# Substitutions in an antibody Fv against a BolA family regulator

The Fv covers a surface of helices, adjoining loops and a short stretch of strand on its target, a BolA family transcriptional regulator from Alphaproteobacteria. Aromatic and aliphatic side chains lie there among polar and charged ones. All structures and binding outcomes described here come from computation, not experiment.

Target sequence: MSIADRIREKLLYFNPSDLVVRDESEKHKGHSGWKEGGQTHFHVHIVSDFFSGKSKLQRHRIINELLHDDIKMIHALSLSTKTSDEVGEIE

Starting Fv: VH: EVQLVQSGAEVKKPGESLKISCKGSGYTSTFPAIGWVRQMPGKGLEWMGIIAAYFDIKRYSPSFQGQVTISADKSITTAYLQWSSLKASDTAMYYCARNRGFRPFDYWGQGTLVTVSS VL: DIVMTQTPLSSPVTLGQPASISCRSSQSLVRRTGLRFLSWLQQRPGQPPRLLIYDVSTRASGVPDRFSGSGAGTDFTLKISRVEAEDVGVYYCMQSLRLPHTFGGGTKVEIK

Predicted structure:
């Protein structure tokens, strides 16, 4: 099971209506923490009504806590976190 | 194997409090989100609310907001549904179900029959 | 809230004949990723509900292939190709796209 698959499986906890987990390691080729073969830099886009009433900082804290062990195995994780009501807002 | 085991049937009088439980076992990861569903005698299913206990996240259906309290104890993987003052109209079967990702309600408890009569 | 409307309310069928149940949602249940948030539940007499089909057409574990789901957008169908005695019960559609999750009113399948 790839790191992306593990991340995706854990994020199902939030009952998302949209979930994209993308390995963006090629965009960071030659930077600190990069390794040939990928799986060092990830982007997550998640839409979940579990985030209603929570600030983006709170959402990021919750996700980082859930993914604590997976984050240790990668270099960087970037997050886009939205609720259904926020879909379509420019980030 | 995932199992959800609910507390036994209850016979109560109006105005009494009640807390029923849903104990999960067989989870391979964190304590999953647990939803509660009411089925009044001879009627369909009504979604009451959900708890994602790992982060103390609760959401209620508008029809049940302020009518019940959903809670959980992560240490024993148990979710709870609670009334502070029961009404005869609370007479129903109450189910808990696991709510996970793109397979909602993939495991169900056996139900707890609550009867409220004077 | 997304309103789910089921028809018919009752579907008496002869053993071995097909049954078809319709479900309509007040909003599309499909996200831009192609994920579809329509499920079917089966409740046999005296039993808790069980998950029958999710993602419109994917059978849950242990569900016989005589059950099939189809549909798009807001219109969905559950079919039983050859009804057996064990299929008696009430069938519910459910959306899981938005909270609160909502159920259809149910369709009773019975043998005539």
């Amino acid at each position: 099971m790839s790191i992306a698959d593990r991340i995706r499986e854990k994020l199902l906890y939030f009952n998302p209506s949209d979930l994209v987990v993308r390995d963006e390691s090629e965009k960071h080729k030659g930077h600190s923490g990069w390794k040939e073969g990928g799986q060092t830099h990830f982007h997550v886009h998640i839409v979940s009504d579990f985030f209603s009433g929570k600030s983006k900082l709170q959402r990021h804290r919750i996700i980082n806590e859930l993914l604590h062990d997976d984050i240790k195995m990668i270099h960087a994780l970037s997050l886009s976190t939205k609720t259904s009501d926020e879909v379509g807002e420019i980030e | 194997e995932v199992q959800l085991v609910q507390s036994g049937a209850e016979v109560k009088k109006p105005g009494e409090s009640l807390k029923i439980s849903c104990k999960g076992s067989g989870y391979t990861s964190t304590f999953p989100a647990i939803g509660w569903v009411r089925q009044m005698p001879g009627k369909g299913l009504e979604w009451m609310g959900i708890i994602a206990a790992y982060f103390d996240i609760k959401r209620y259906s508008p029809s049940f907001q302020g009518q019940v309290t959903i809670s959980a104890d992560k240490s024993i993987t148990t979710a709870y549904l609670q009334w502070s003052s029961l009404k005869a109209s609370d007479t129903a079967m109450y189910y808990c179900a696991r709510n996970r990702g793109f397979r909602p309600f993939d495991y169900w408890g056996q139900g707890t029959l609550v009867t409220v009569s004077s | 809230d997304i309103v789910m409307t089921q028809t018919p309310l009752s579907s008496p069928v002869t053993l071995g004949q097909p049954a078809s149940i319709s479900c309509r949602s007040s909003q599309s249940l499909v996200r831009r990723t192609g994920l579809r948030f329509l499920s079917w539940l089966q409740q046999r007499p005296g039993q808790p509900p069980r998950l029958l089909i999710y993602d419109v057409s994917t059978r849950a574990s242990g569900v016989p292939d005589r059950f099939s789901g189809s549909g798009a957008g807001t219109d969905f169908t559950l079919k039983i190709s050859r009804v057996e005695a064990e299929d008696v019960g009430v069938y519910y559609c459910m959306q899981s796209l938005r909270l609160p999750h909502t159920f259809g009113g149910g369709t009773k399948v019975e043998i005539k």

Numbering is sequential along each chain, not by an antibody scheme. At the start, CDR-H2 faces target Tyr13, Phe14 and Phe50, while CDR-H3 meets Glu9, Leu12 and Pro16. CDR-L1 lies against target Ser17, and CDR-L3 reaches Asp49, Phe50, Ser84 and Asp85. Each mutant is made from and compared with the reference, the best design so far.

## Light Ser96Asn

Light Ser96, in CDR-L3, has no stable contact with the target. Asparagine is predicted to be tolerated, and the reference is unchanged. The amide only grazes target Asn15, probably too lightly to matter.

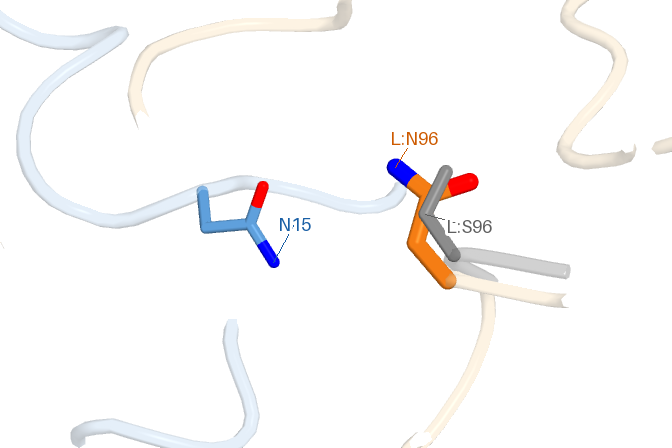
Light Ser96Asn near target Asn15, with the old side chain in gray, the new one in orange and the target in blue. Only one of the repeated predictions is pictured each time, with dashes for its possible hydrogen bonds; the text counts only contacts that most of the models share.

## Heavy Ala52Leu

Heavy Ala52, in CDR-H2, touches target Tyr13 and Phe50 and hydrogen-bonds to Tyr13 through its backbone. With leucine, predicted affinity increases greatly, and this mutant becomes the reference.

Leucine stays against both rings and also reaches target Phe14. The backbone hydrogen bond disappears, as does the contact of heavy Ala33 with target Phe50. Filling the space among the aromatic rings likely buries enough nonpolar surface to outweigh those losses.

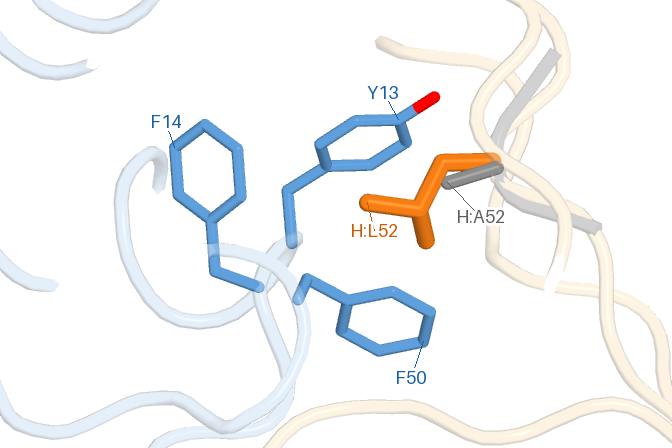
Heavy Ala52Leu with target Tyr13, Phe14 and Phe50.

## Heavy Phe31Tyr

Heavy Phe31, in CDR-H1, only brushes target Tyr13. The tyrosine mutant comes out ahead in the prediction and becomes the reference, carrying heavy Leu52 with it.

Tyrosine is just as marginal a contact. Elsewhere, light Arg98 gains a salt bridge to target Asp49, and heavy Thr30 loses contact with target Tyr13. The bridge may contribute, but the local contacts do not explain the gain.

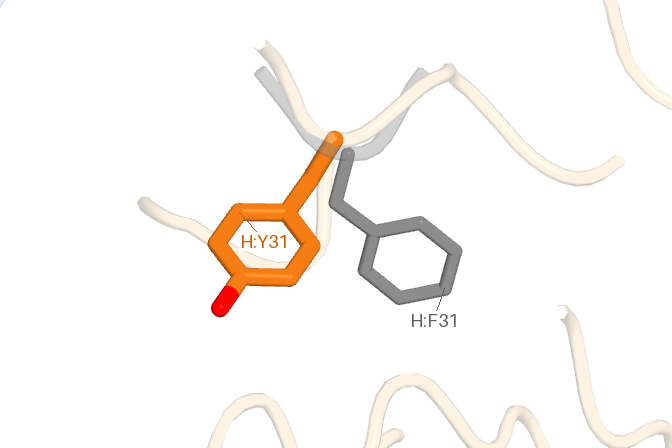
Heavy Phe31Tyr, with no target residue near enough to be drawn.

## Light Arg98Pro

Light Arg98, in CDR-L3, forms salt bridges with target Asp49 and Asp85, and both touches and hydrogen-bonds to Ser84. Proline is predicted to be damaging and is not kept.

It makes no lasting target contact, and heavy Ala53 and Tyr54 lose their hold on target Tyr13, although heavy Arg59 gains a bond to the target Asp49 backbone. Removing a positive charge from between acidic side chains is the likely cost.

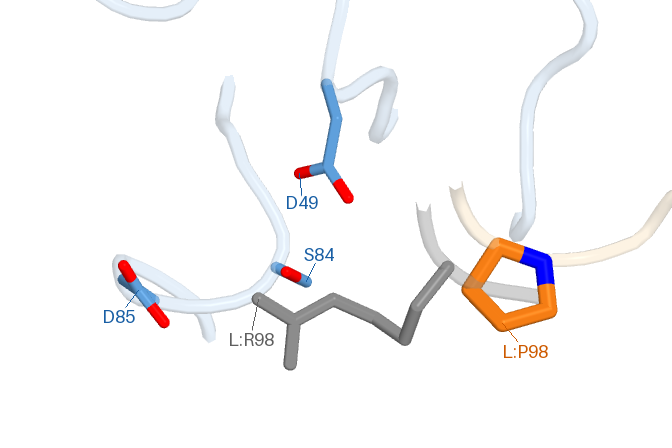
Light Arg98Pro with target Asp49, Ser84 and Asp85.

## Light Phe37Arg

Light Phe37, in CDR-L1, rests against target Ser17. With arginine, predicted affinity is about the same, so the reference stands. Arginine hydrogen-bonds to the backbone of target Pro16, while light Leu35 settles against target Ser17 and Asp18. These contacts plausibly compensate for the missing ring.

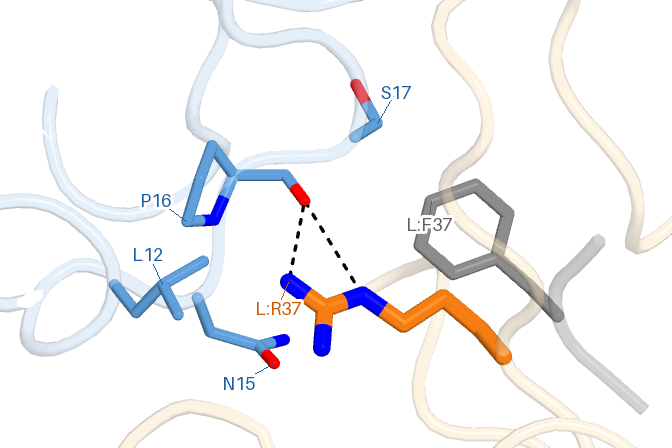
Light Phe37Arg with target Leu12, Asn15, Pro16 and Ser17.

## Heavy Leu52Pro

Heavy Leu52 sits among target Tyr13, Phe14 and Phe50. The proline mutant underperforms by a wide margin in silico, and leucine stays.

Proline touches target Tyr13 and Phe50 but misses Phe14. Other contacts shift in both directions, with heavy Tyr54 leaving target Glu65 and light Arg98 losing its bridge to target Asp49. The short ring probably underfills the site and may also constrain the loop backbone.

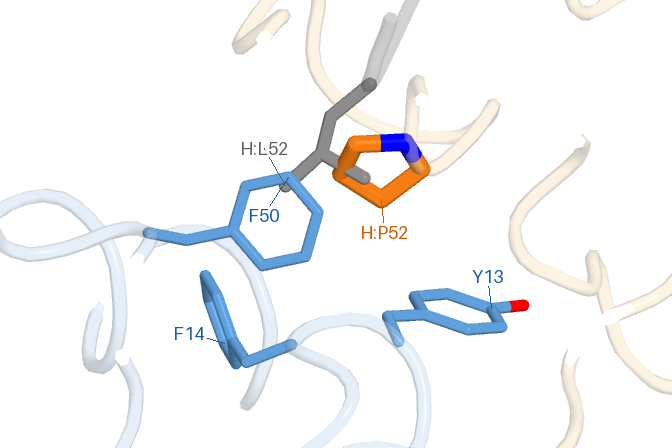
Heavy Leu52Pro with target Tyr13, Phe14 and Phe50.

## Light Leu35Asn

Light Leu35, in CDR-L1, skims target Ser17 and Asp18. Asparagine comes out level in the prediction and is not adopted. It retains only a glancing contact with target Ser17, suggesting that neither side chain contributes much at this edge.

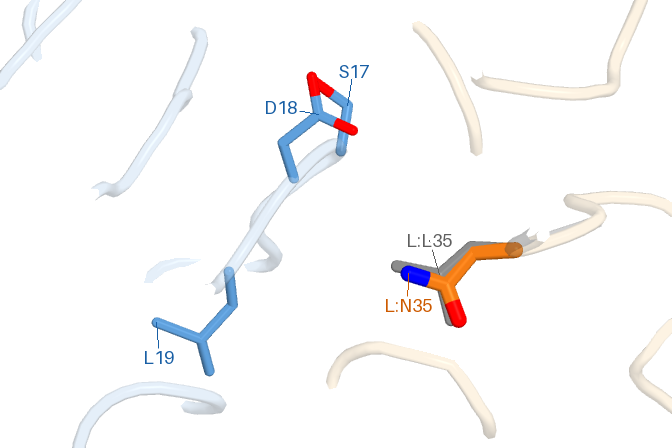
Light Leu35Asn with target Ser17, Asp18 and Leu19.

## Heavy Arg59Leu

Heavy Arg59, in CDR-H2, lies against target Phe50 and hydrogen-bonds to the backbone of Phe50 and Ser52. Predicted affinity decreases with leucine, so the reference holds.

Leucine preserves the nonpolar contact, but its side chain cannot donate hydrogen bonds, which likely explains the decline. The links from heavy Ala53 to target Tyr13 and from light Arg98 to target Asp49 also vanish, while heavy Gly101 gains a backbone bond to target Leu12.

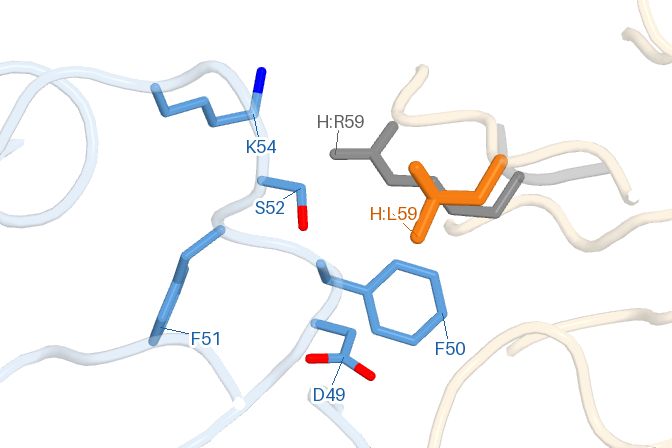
Heavy Arg59Leu with target Asp49, Phe50, Phe51, Ser52 and Lys54.

## Light Leu99Met

Light Leu99, in CDR-L3, contacts target Asp49 and Phe50, with a hydrogen bond from its backbone to Asp49. The methionine mutant comes out behind in the prediction and is set aside.

Methionine makes the same contacts, and heavy Ala33 and Arg59 gain others nearby, but light Arg98 loses its bridge to target Asp49. A longer, more flexible side chain may fit this spot less well than compact leucine.

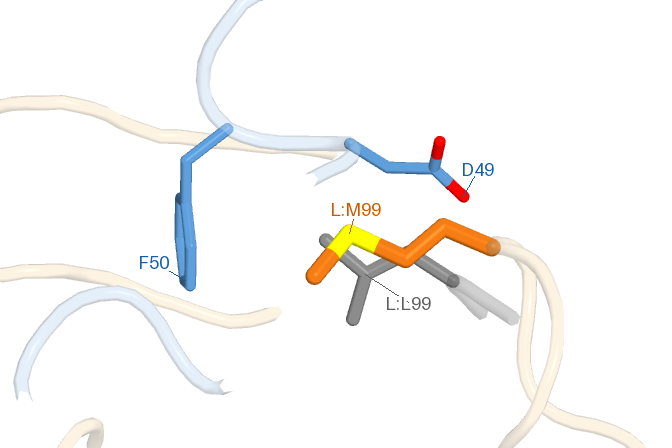
Light Leu99Met with target Asp49 and Phe50.

## Heavy Gly101Val

Heavy Gly101, in CDR-H3, lies just within reach of target Leu12 and Asn15. Valine is predicted to be highly damaging, and glycine is retained.

Valine presses more closely on both residues and nothing is lost elsewhere, so the contacts alone do not explain the result. Glycine may permit a backbone shape or close approach that a β-branched residue cannot match without strain.

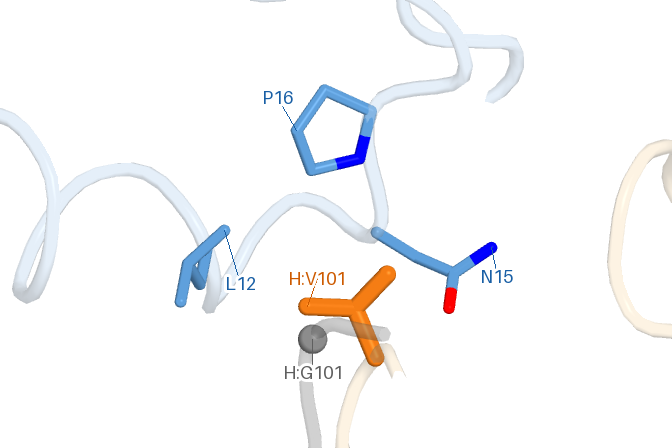
Heavy Gly101Val with target Leu12, Asn15 and Pro16.

## Heavy Arg59Lys

Heavy Arg59 touches target Phe50 and bonds to the target backbone at Phe50 and Ser52. Lysine is predicted to be tolerated, though it does not displace the reference. It keeps the nonpolar contact and the bond to target Ser52. Set beside the leucine result, this suggests that a long, positively charged hydrogen-bond donor is what counts.

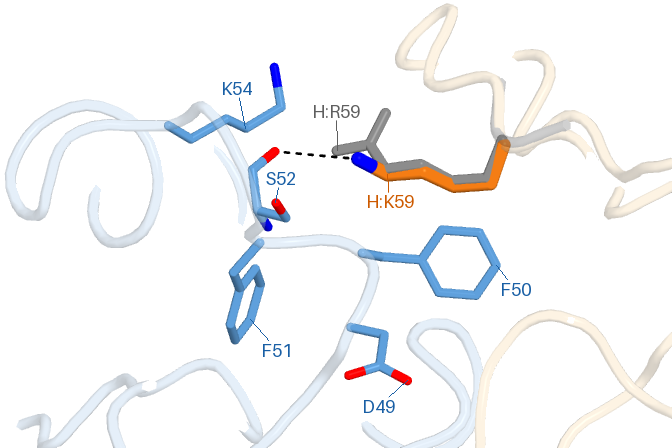
Heavy Arg59Lys with target Asp49, Phe50, Phe51, Ser52 and Lys54.

## Heavy Ile50Trp

Heavy Ile50, in CDR-H2, leans on target Phe50. With tryptophan, predicted affinity decreases sharply, and the substitution is dropped.

The indole touches target Asn15 as well as Phe50. However, heavy Ala53, heavy Phe102 and light Arg98 lose their links to target Tyr13, Leu12 and Asp49, respectively. Losses spread over several loops suggest that the bulky ring crowds the interface.

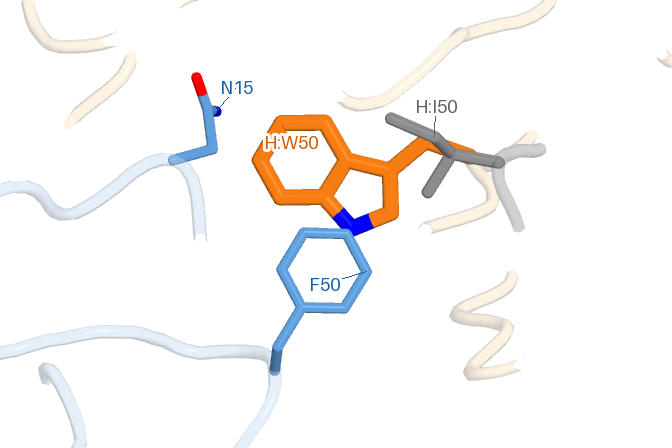
Heavy Ile50Trp with target Asn15 and Phe50.

## Light Leu99Tyr

Light Leu99 nestles against target Asp49 and Phe50. The tyrosine mutant comes out far behind in the prediction, leaving the reference in place.

Tyrosine keeps these contacts and the backbone hydrogen bond, and heavy Arg59 and Gly101 add contacts, but the bridge from light Arg98 to target Asp49 is lost. Methionine loses it too at a smaller cost, so poor accommodation of the large ring may account for the difference.

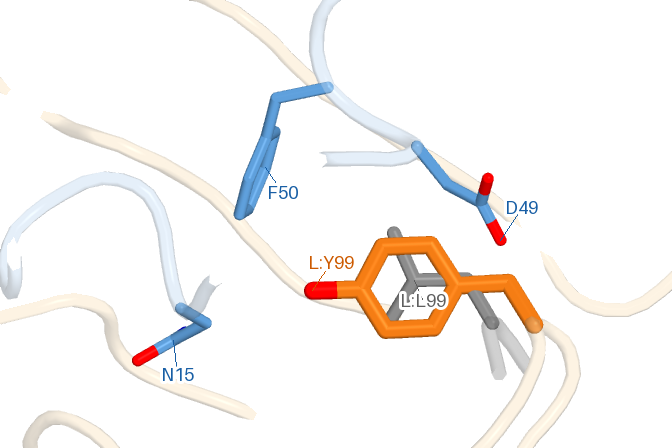
Light Leu99Tyr with target Asn15, Asp49 and Phe50.

## Light Phe37Leu

The ring of light Phe37 adjoins target Ser17. The leucine mutant underperforms in silico and is not carried forward.

Leucine still touches target Ser17. Light Arg31 and heavy Gly101 gain contacts, while light Arg98 loses its bridge to target Asp49. Leucine may fall short because it offers neither the flat surface of phenylalanine nor the compensating hydrogen bond of arginine.

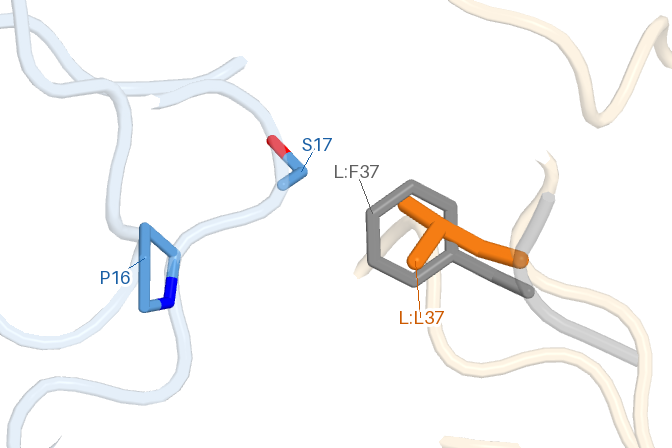
Light Phe37Leu with target Pro16 and Ser17.

## Heavy Pro32Met

Heavy Pro32, in CDR-H1, makes only faint contact with target Tyr13. Methionine leaves predicted affinity essentially unchanged, and the reference keeps proline. The new residue hydrogen-bonds to target Tyr13 through its backbone, and light Phe37 reaches target Pro16. Losing the rigidity of proline may offset these gains.

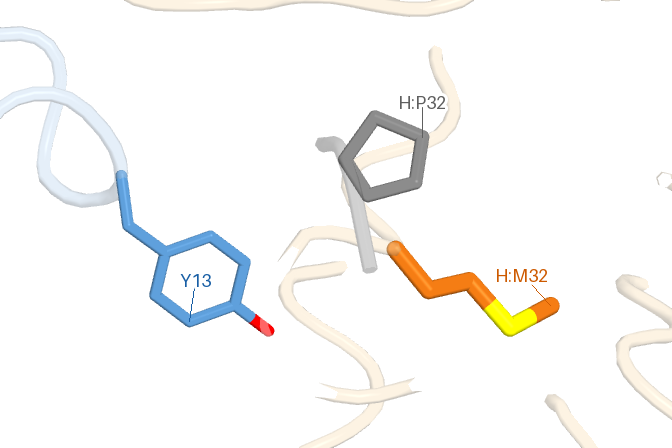
Heavy Pro32Met with target Tyr13.

## Heavy Phe55Tyr

Heavy Phe55, in CDR-H2, is surrounded by target Tyr13, Phe14, Ile62, Glu65 and Leu66. Tyrosine is predicted to be severely damaging, so phenylalanine stays.

Tyrosine hydrogen-bonds to the backbone of target Ile62 and Leu66 and still touches Tyr13, Phe14 and Ile62, but no longer fits snugly against Glu65 and Leu66. The new bonds probably fail to repay the cost of shifting the ring and stripping water from a hydroxyl in a largely nonpolar pocket.

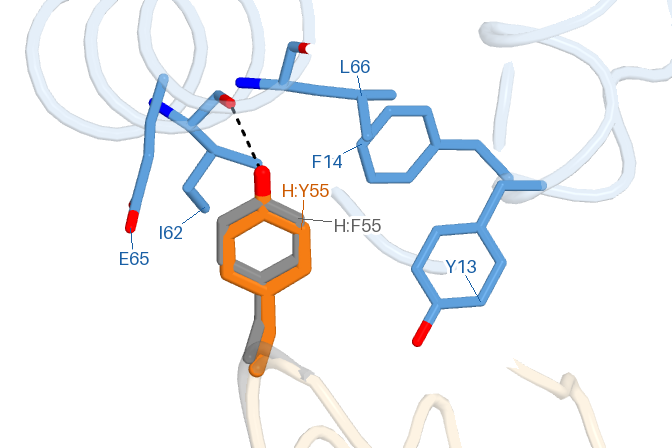
Heavy Phe55Tyr with target Tyr13, Phe14, Ile62, Glu65 and Leu66.

## Light His101Tyr

Light His101, in CDR-L3, hydrogen-bonds to target Asn15. Predicted affinity decreases with tyrosine, and the reference is unchanged.

Tyrosine merely grazes target Asn15, which gains a bond to the backbone of heavy Gly101, and light Arg98 loses its bridge to target Asp49. The longer side chain likely cannot place its polar group where histidine does.

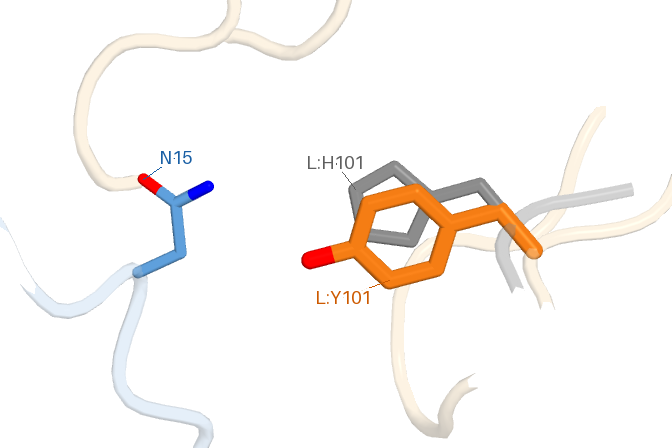
Light His101Tyr with target Asn15.

## Heavy Leu52Val

Heavy Leu52 spans target Tyr13, Phe14 and Phe50. The valine mutant underperforms heavily in silico and is discarded.

Valine reaches only target Phe50. Heavy Ala53 and Tyr54 lose their backbone bonds to target Tyr13, which now meets heavy Ser29 and Arg100. Like alanine and proline, valine appears too short to reach target Phe14, so being hydrophobic is probably not enough here.

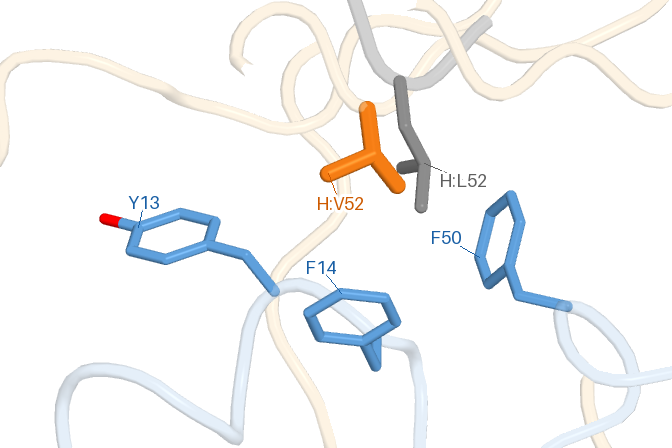
Heavy Leu52Val with target Tyr13, Phe14 and Phe50.

## Heavy Phe31Tyr/Ala52Leu

The best design overall carries heavy Phe31Tyr/Ala52Leu with an unchanged light chain. It comes out far ahead of the starting Fv in the prediction, and its interface is modelled with confidence.

Final Fv: VH: EVQLVQSGAEVKKPGESLKISCKGSGYTSTYPAIGWVRQMPGKGLEWMGIILAYFDIKRYSPSFQGQVTISADKSITTAYLQWSSLKASDTAMYYCARNRGFRPFDYWGQGTLVTVSS VL: DIVMTQTPLSSPVTLGQPASISCRSSQSLVRRTGLRFLSWLQQRPGQPPRLLIYDVSTRASGVPDRFSGSGAGTDFTLKISRVEAEDVGVYYCMQSLRLPHTFGGGTKVEIK

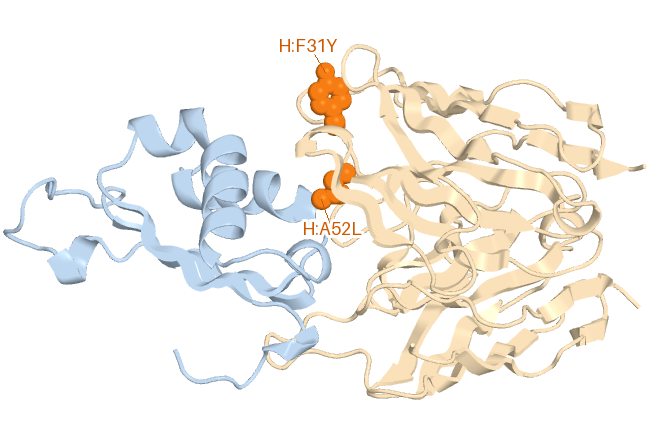
The whole final complex, with the target in pale blue, the Fv in pale orange and the heavy Phe31Tyr/Ala52Leu side chains as orange spheres.

## What the predictions favor against this target

The predictions favor closely fitted nonpolar side chains over target Tyr13, Phe14, Phe50, Ile62 and Leu66. That means leucine at heavy 52 for its reach, phenylalanine at heavy 55 for a ring without a hydroxyl, and moderately sized aliphatic residues at heavy Ile50 and light Leu99.

Around this core, they favor arginine at light 98 facing target Asp49 and Asp85, arginine or lysine at heavy 59 for the target backbone at Ser52, and histidine at light 101 for target Asn15. Glycine is preferred to valine at heavy 101, and tyrosine at heavy 31 is predicted to be advantageous for unclear reasons. Light 37 accepts phenylalanine or arginine but fares worse with leucine. Light 35, light 96 and heavy 32 tolerate the substitutions tried.

The changes to avoid are shortening heavy 52, adding bulk at heavy 50, heavy 101 or light 99, placing a hydroxyl in the pocket around heavy 55, and removing the polar partners at the rim. Extra contacts or hydrogen bonds do not by themselves raise predicted affinity, and fit to the aromatic patch appears to matter more.